# Refining a minibinder against a bacterial phosphopantetheinyl transferase

The target is a bacterial protein containing a 4'-phosphopantetheinyl transferase domain, a fold known for activating carrier proteins.

Target sequence: MLMISLTKLEKKELHRLAHGILRECLKLRCVNYDEDTPLARGRMGKPFLAERPDIHFNLSHSNGIAACIVSEHECGIDCEEVREYRPAVVKRAFSESERIMIEEAPPEERDLLFFRLWTLKESYIKAIGTGISYPLNTLEFSFEGDCIISSQTDCRFRQIIIDGGKYAVAICEKMSSVT

Starting 71-residue binder: MKIRVDIDELAAEAERRGRPVDPEHVESLREFFEDPAASPQARALLRSGRFPAIAFDDEDDVPGLYVPPED

Backbone model:
Amino acid sequence: MLMISLTKLEKKELHRLAHGILRECLKLRCVNYDEDTPLARGRMGKPFLAERPDIHFNLSHSNGIAACIVSEHECGIDCEEVREYRPAVVKRAFSESERIMIEEAPPEERDLLFFRLWTLKESYIKAIGTGISYPLNTLEFSFEGDCIISSQTDCRFRQIIIDGGKYAVAICEKMSSVT
Amino acid sequence: MKIRVDIDELAAEAERRGRPVDPEHVESLREFFEDPAASPQARALLRSGRFPAIAFDDEDDVPGLYVPPED
Repeated sequence: MLMISLTKLEKKELHRLAHGILRECLKLRCVNYDEDTPLARGRMGKPFLAERPDIHFNLSHSNGIAACIVSEHECGIDCEEVREYRPAVVKRAFSESERIMIEEAPPEERDLLFFRLWTLKESYIKAIGTGISYPLNTLEFSFEGDCIISSQTDCRFRQIIIDGGKYAVAICEKMSSVT
Repeated sequence: MKIRVDIDELAAEAERRGRPVDPEHVESLREFFEDPAASPQARALLRSGRFPAIAFDDEDDVPGLYVPPED
């Protein structure tokens, strides 16, 4: 279950909105969640359902957007308003092929391309839930038409681009091996 | 995938899923999404704690409108 809300709320209200979206996602899965009760947290701060560890979820909110994924798989979600990107982030966090991809893109497409790549990377980091410094420049993404190609072959990635590139949402689900 | 926020299409999908949205909410949200500058009705809806969402059910990629029920 994936839910996205596009609302122009203050940051304090965006946090409450994200937890309200989680409540509704879980309700549709027949799971009651009291947003006034603190969630359990893993060693690195990722929240989880202590009584239902088989139900995975992740939350994200940014200016004008909040989103929640609920999955049977370990998962991460990142949502961002597309804006002017910071070249210093590309230098530190993107692979050489990704840096070239941005540099070769038409200037008017670079901000969206940055946030497409950035949200994919963040969705993976949130899915693994370690909080340990991950060398983000070792994560590689590329695009062939509508396909997302990833260095992380044990994951399923999805990306949703909203209103012609005003918002980017990325989702990572860690697929279990077939046993 | 690319989506455009179209309140009528989102509401139609919600109805196909068996979760029809109150027509009063759809109208208020249409004004917000189609003309944000003229949307006091959508802001009143949000202030009531009835925040709308775009929902994707687990088995398909078709977006539908979701508004929390009153109960």

All structures and binding effects described here come from computation, not experiment.

The starting binder pairs with two target strands: its first strand follows target residues 159–163, and its second follows residues 2–4. Binder Phe51 and Tyr66 rest against a neighbouring target helix, between Leu17 and Leu28, while binder Asp58 forms a salt bridge with target Arg29.

Each design makes several swaps in the parent, the best binder so far, and is compared with it.

## 1. F51Y and A53L

These swaps, in a loop and the second strand, are predicted to be harmful. Binder Phe51 lay against target Leu17, Gly20 and Ile21; tyrosine gives up that packing for a hydrogen bond to the backbone of target Leu6. Binder Leu53 extends alanine's contact with target Met3 to Ser5 and Ile21, but perhaps cannot repay the lost hydrophobic cover. The parent stays.

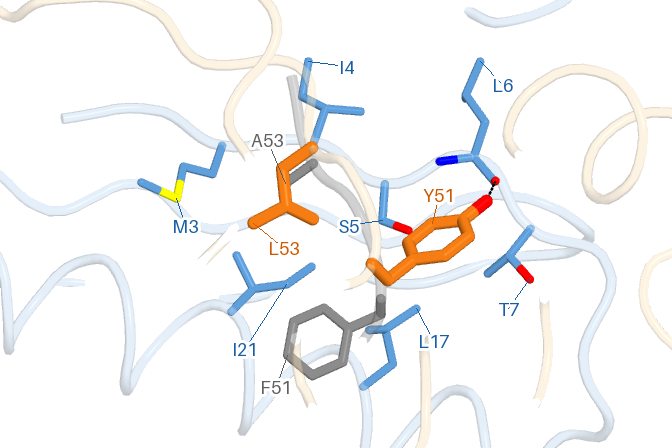
F51Y and A53L near target Met3, Leu6, Leu17 and Ile21, with old side chains gray, new ones orange and target residues blue. Only one of the repeated predictions is pictured each time, with dashes for its possible hydrogen bonds; a bond that most other predictions lack is treated as absent in the text.

## 2. F51T, F56W and D58V

Predicted affinity falls. Binder Thr51 reaches only Leu17 on the target helix, and Val58 loses aspartate's salt bridge to target Arg29 and hydrogen bond to the Met1 backbone. Binder Trp56 preserves phenylalanine's contacts with target Leu2 and Ile160, making the two loop swaps the likelier causes.

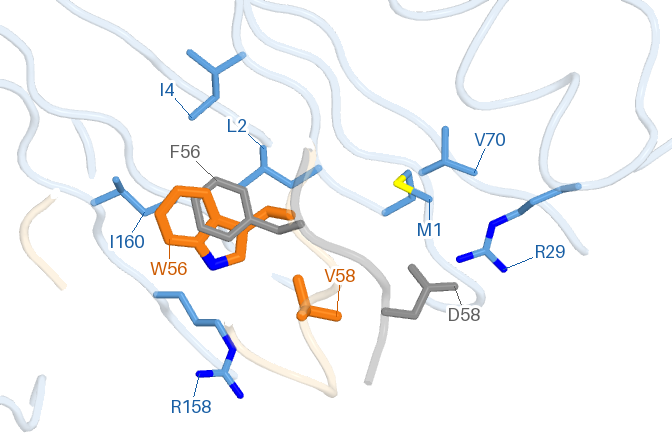
F56W and D58V beside target Met1, Leu2, Arg29 and Ile160.

## 3. R19E and Y66N

This pair brings a large predicted loss, and the binder can no longer be placed reliably. Its loop residue Arg19 only grazed target Leu28, whereas Tyr66, in the third strand, packed against target Met3, Glu24 and Leu28 and hydrogen-bonded to Glu24. Asparagine is probably too small to do both jobs, though the charge reversal may also matter.

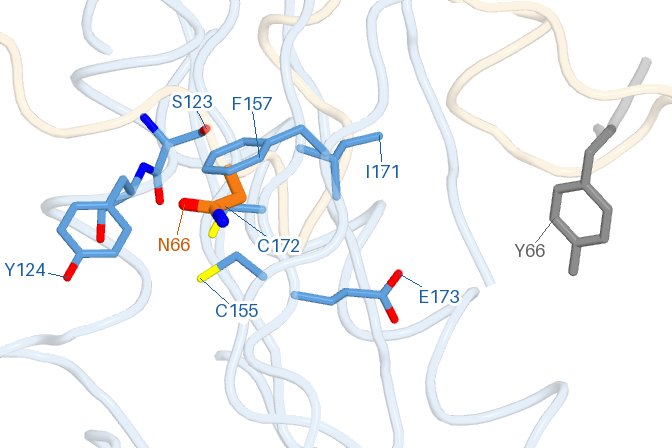
Y66N laid onto the parent's pose, with target residues including Tyr124, Phe157 and Ile171.

## 4. V5R, F51R and D57Y

The predicted effect is strongly negative, with no dependable binding arrangement. Binder Val5 held target Asp163, and Phe51 covered a hydrophobic patch that seems ill suited to charged arginine. Binder Asp57 had little contact with the target. Any of the swaps could be responsible.

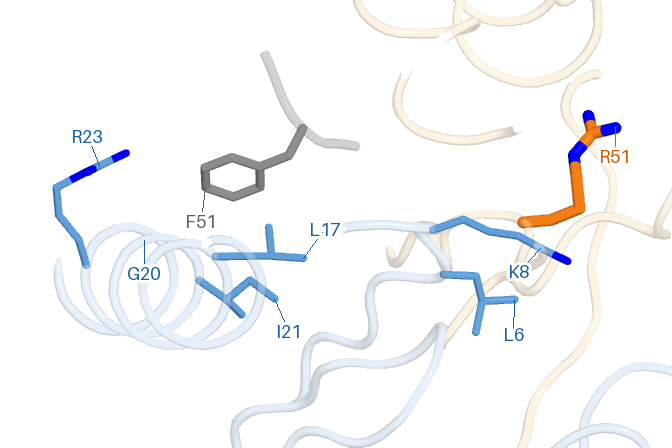
F51R laid onto the parent's pose near target Leu17, Gly20 and Ile21.

## 5. V5A and I54V

These small truncations are predicted to be severely damaging, leaving the docking uncertain. Binder Val5 and Ile54 made backbone hydrogen bonds to target Asp163 and Ile4, respectively. Smaller residues can still form such bonds, so the cause may be weaker side-chain support for the strands.

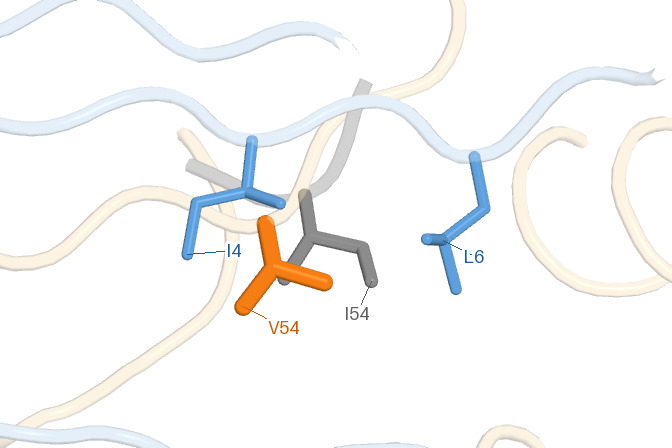
I54V near target Ile4 and Leu6.

## 6. F32L and D57Y

Predicted affinity falls sharply, and no trustworthy complex emerges. Binder Phe32, in the second helix, only brushed target Leu6, as Asp57 did target Met1. These faint contacts do not explain the result, although D57Y also accompanied the loss in design 4.

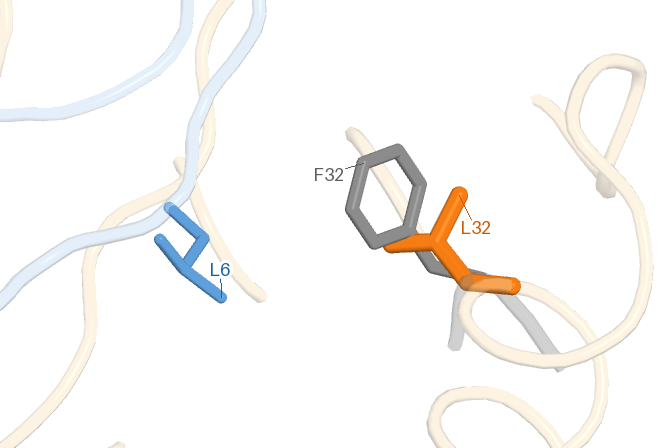
F32L laid onto the parent's pose beside target Leu6.

## 7. K2V and F33R

Together these swaps are predicted to be helpful. Binder Lys2 hardly engaged the target, but Val2, a residue that favors strands, packs against target Asp146 and Ile148 and pairs with the Asp146 backbone. In the second helix, Arg33 turns phenylalanine's glancing contact with target Leu6 into packing and adds a salt bridge to target Asp163. Either swap may contribute, and both enter the new parent.

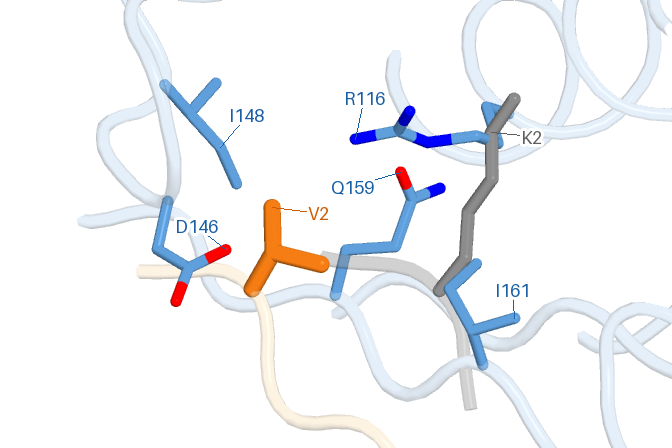
K2V near target Asp146, Ile148 and Ile161, with the old binder laid onto the new pose.

## 8. F32L, A53Y and D61M

This combination is predicted to be tolerated, with essentially no change. Binder Tyr53 spreads over target Met3, Ser5, Ile21 and Glu24, and Met61 packs against target Arg158, which aspartate scarcely reached. Meanwhile, binder Leu32 gains a backbone bond to target Lys8 but loses this parent's contact with Leu17. Gains and losses may cancel, and the parent is retained. Leucine at 32 is evidently acceptable in this setting.

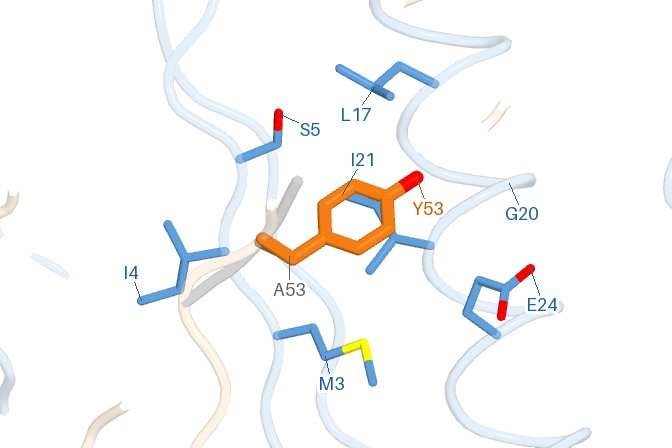
A53Y among target Met3, Ser5, Ile21 and Glu24.

## 9. V2F, V5A and F56Y

A large predicted loss follows, without a reliable bound structure. Phenylalanine may crowd the space binder Val2 filled beside target Ile148, while tyrosine at 56 adds a hydroxyl near hydrophobic target Leu2 and Ile160. V5A also appeared in design 5, which raises suspicion without isolating it.

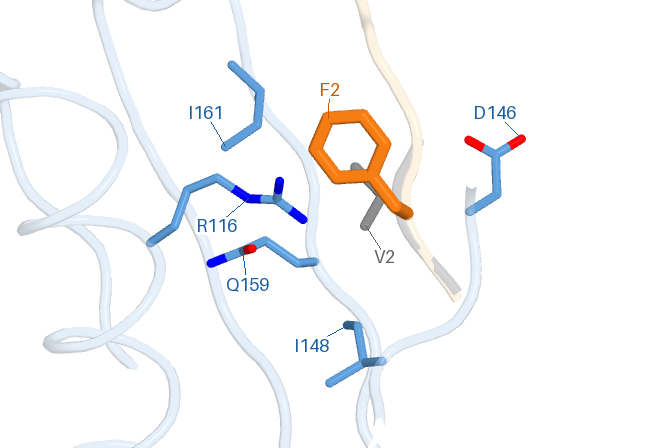
V2F beside target Asp146, Ile148 and Ile161.

## 10. L46M, P68H and P69Y

The trio is predicted to be harmful. Binder Met46, in the third helix, keeps leucine's contact with target Leu9. His68 adds a hydrogen bond to target Glu24, while Tyr69 finds no lasting partner. The contacts offer no clear explanation; removing two prolines might loosen the binder's tail.

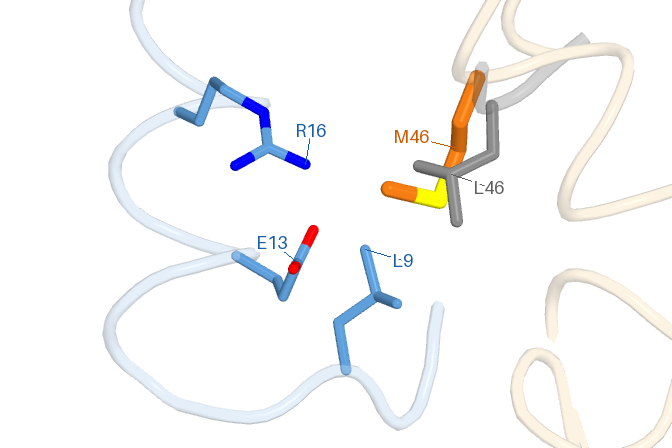
L46M near target Leu9, Glu13 and Arg16.

## 11. R4Y, F32I and F51S

The predicted effect is negative. Binder Tyr4 removes a positive charge near target Arg116 and packs against Ile161. However, binder Ile32 loses target Leu17, and Ser51 trades broad helix packing for a hydrogen bond to target Ser5. Uncovering the helix plausibly outweighs the gains.

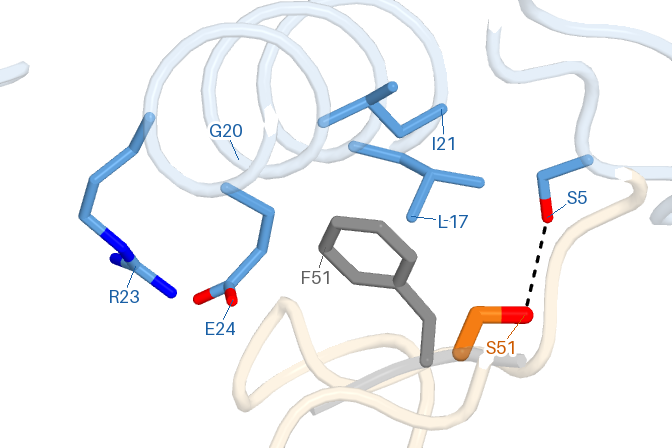
F51S near target Ser5, Leu17, Gly20 and Ile21.

## 12. F51P, D58E and D61M

Predicted affinity rises substantially. Binder Pro51 packs against target Ser5, Leu17 and Ile21, preserving hydrophobic cover while probably stiffening the loop. The longer Glu58 keeps aspartate's bonds to target Arg29 and Met1, adding packing on Met1 and a backbone-mediated hydrogen bond with Arg158. Binder Met61 now lies against target Arg158 and Ile160.

Elsewhere, binder Arg33 and Glu34 engage target Lys8. D61M brought no net gain alongside the swaps in design 8, so its partners here may matter. All three swaps are carried into the new parent.

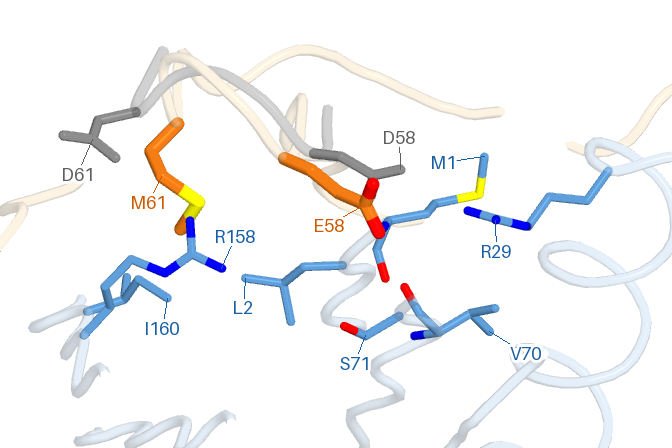
D58E and D61M beside target Met1, Arg29, Arg158 and Ile160.

## 13. I7F and R50V

The outcome is a predicted loss. In the binder's first helix, Phe7 keeps target Leu6 but loses isoleucine's packing against Ile162 and Asp163, suggesting a poorer fit. In the loop, Val50 still touches target Glu24 but cannot form arginine's salt bridge with it.

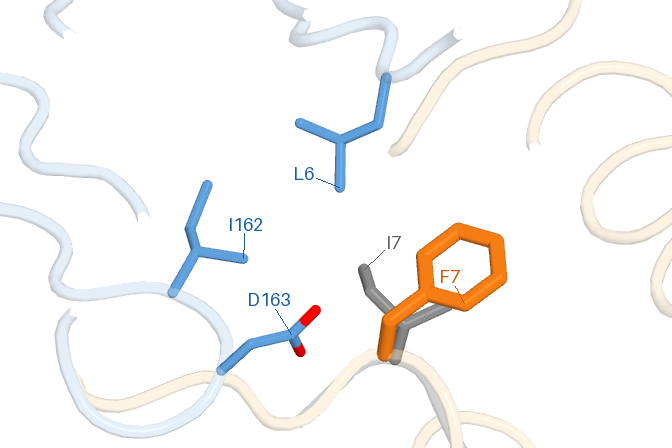
I7F beside target Leu6, Ile162 and Asp163.

## 14. R47E, P51I and E58N

Predicted affinity falls with these swaps. Binder Glu47 loses the third helix's hydrogen bond from this position to target Arg16, and Ile51 retains only target Leu17, suggesting that hydrophobicity alone is insufficient there. Neutral Asn58 hydrogen-bonds to the backbones of target Met1 and Val70 but forfeits the Arg29 salt bridge.

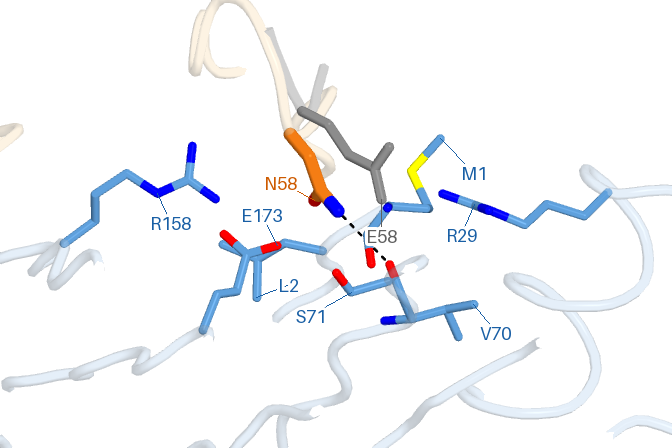
E58N near target Met1, Arg29, Val70 and Arg158.

## 15. R4L, R50W and E58R

These swaps are predicted to be highly damaging. Binder Leu4 and Trp50 gain packing against target Ile161 and Leu17, but surrender salt bridges to target Asp146 and Glu24, respectively. Binder Arg58 loses all stable target contact, plausibly repelled by target Arg29. The three broken charge pairs may share the blame.

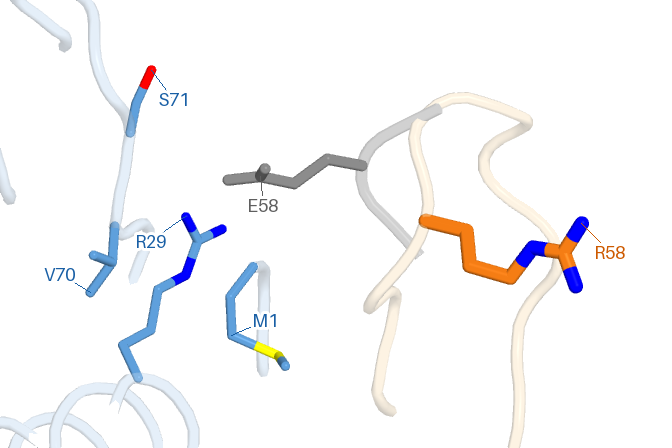
E58R near target Met1, Arg29 and Val70.

## What the predictions favor

Design 12 is the best overall, carrying K2V, F33R, F51P, D58E and D61M. Its modelled interface is confident, and its predicted binding is far better than the starting binder's.

Final sequence: MVIRVDIDELAAEAERRGRPVDPEHVESLREFREDPAASPQARALLRSGRPPAIAFDEEDMVPGLYVPPED

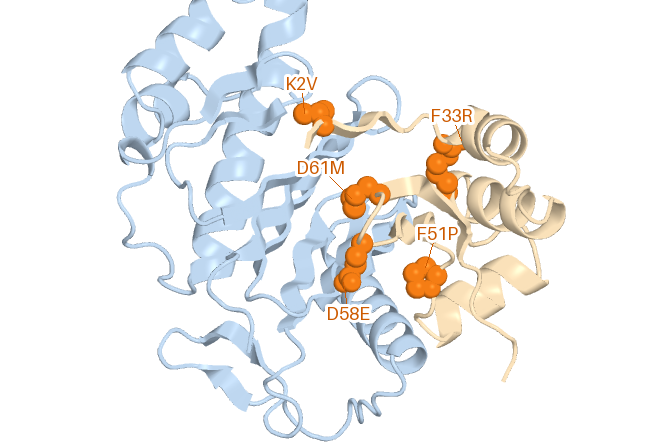
The final complex, with the target pale blue, the binder pale orange and changed side chains as orange spheres.

Because swaps came in groups, individual preferences remain inferences. The predictions favor preserving both strand pairings, through binder residues 1–5 and 54–56, with branched side chains at Val2, Val5 and Ile54 and an aromatic Phe56.

They also favor well-fitted nonpolar packing: binder Pro51 against target Leu17 and Ile21, Ile7 against Leu6 and Ile162, Met61 against Arg158 and Ile160, and Tyr66 across Met3, Glu24 and Leu28.

Around this core, they favor complementary charges. An acid at binder position 58 meets target Arg29, and binder Arg4, Arg33 and Arg50 meet target Asp146, Asp163 and Glu24, respectively.

The changes to avoid are polar residues at binder position 51, loss of the acid at 58, shrinking Val5 or Tyr66, and trading salt bridges for hydrophobic bulk. Tyrosine at 57 also warrants caution.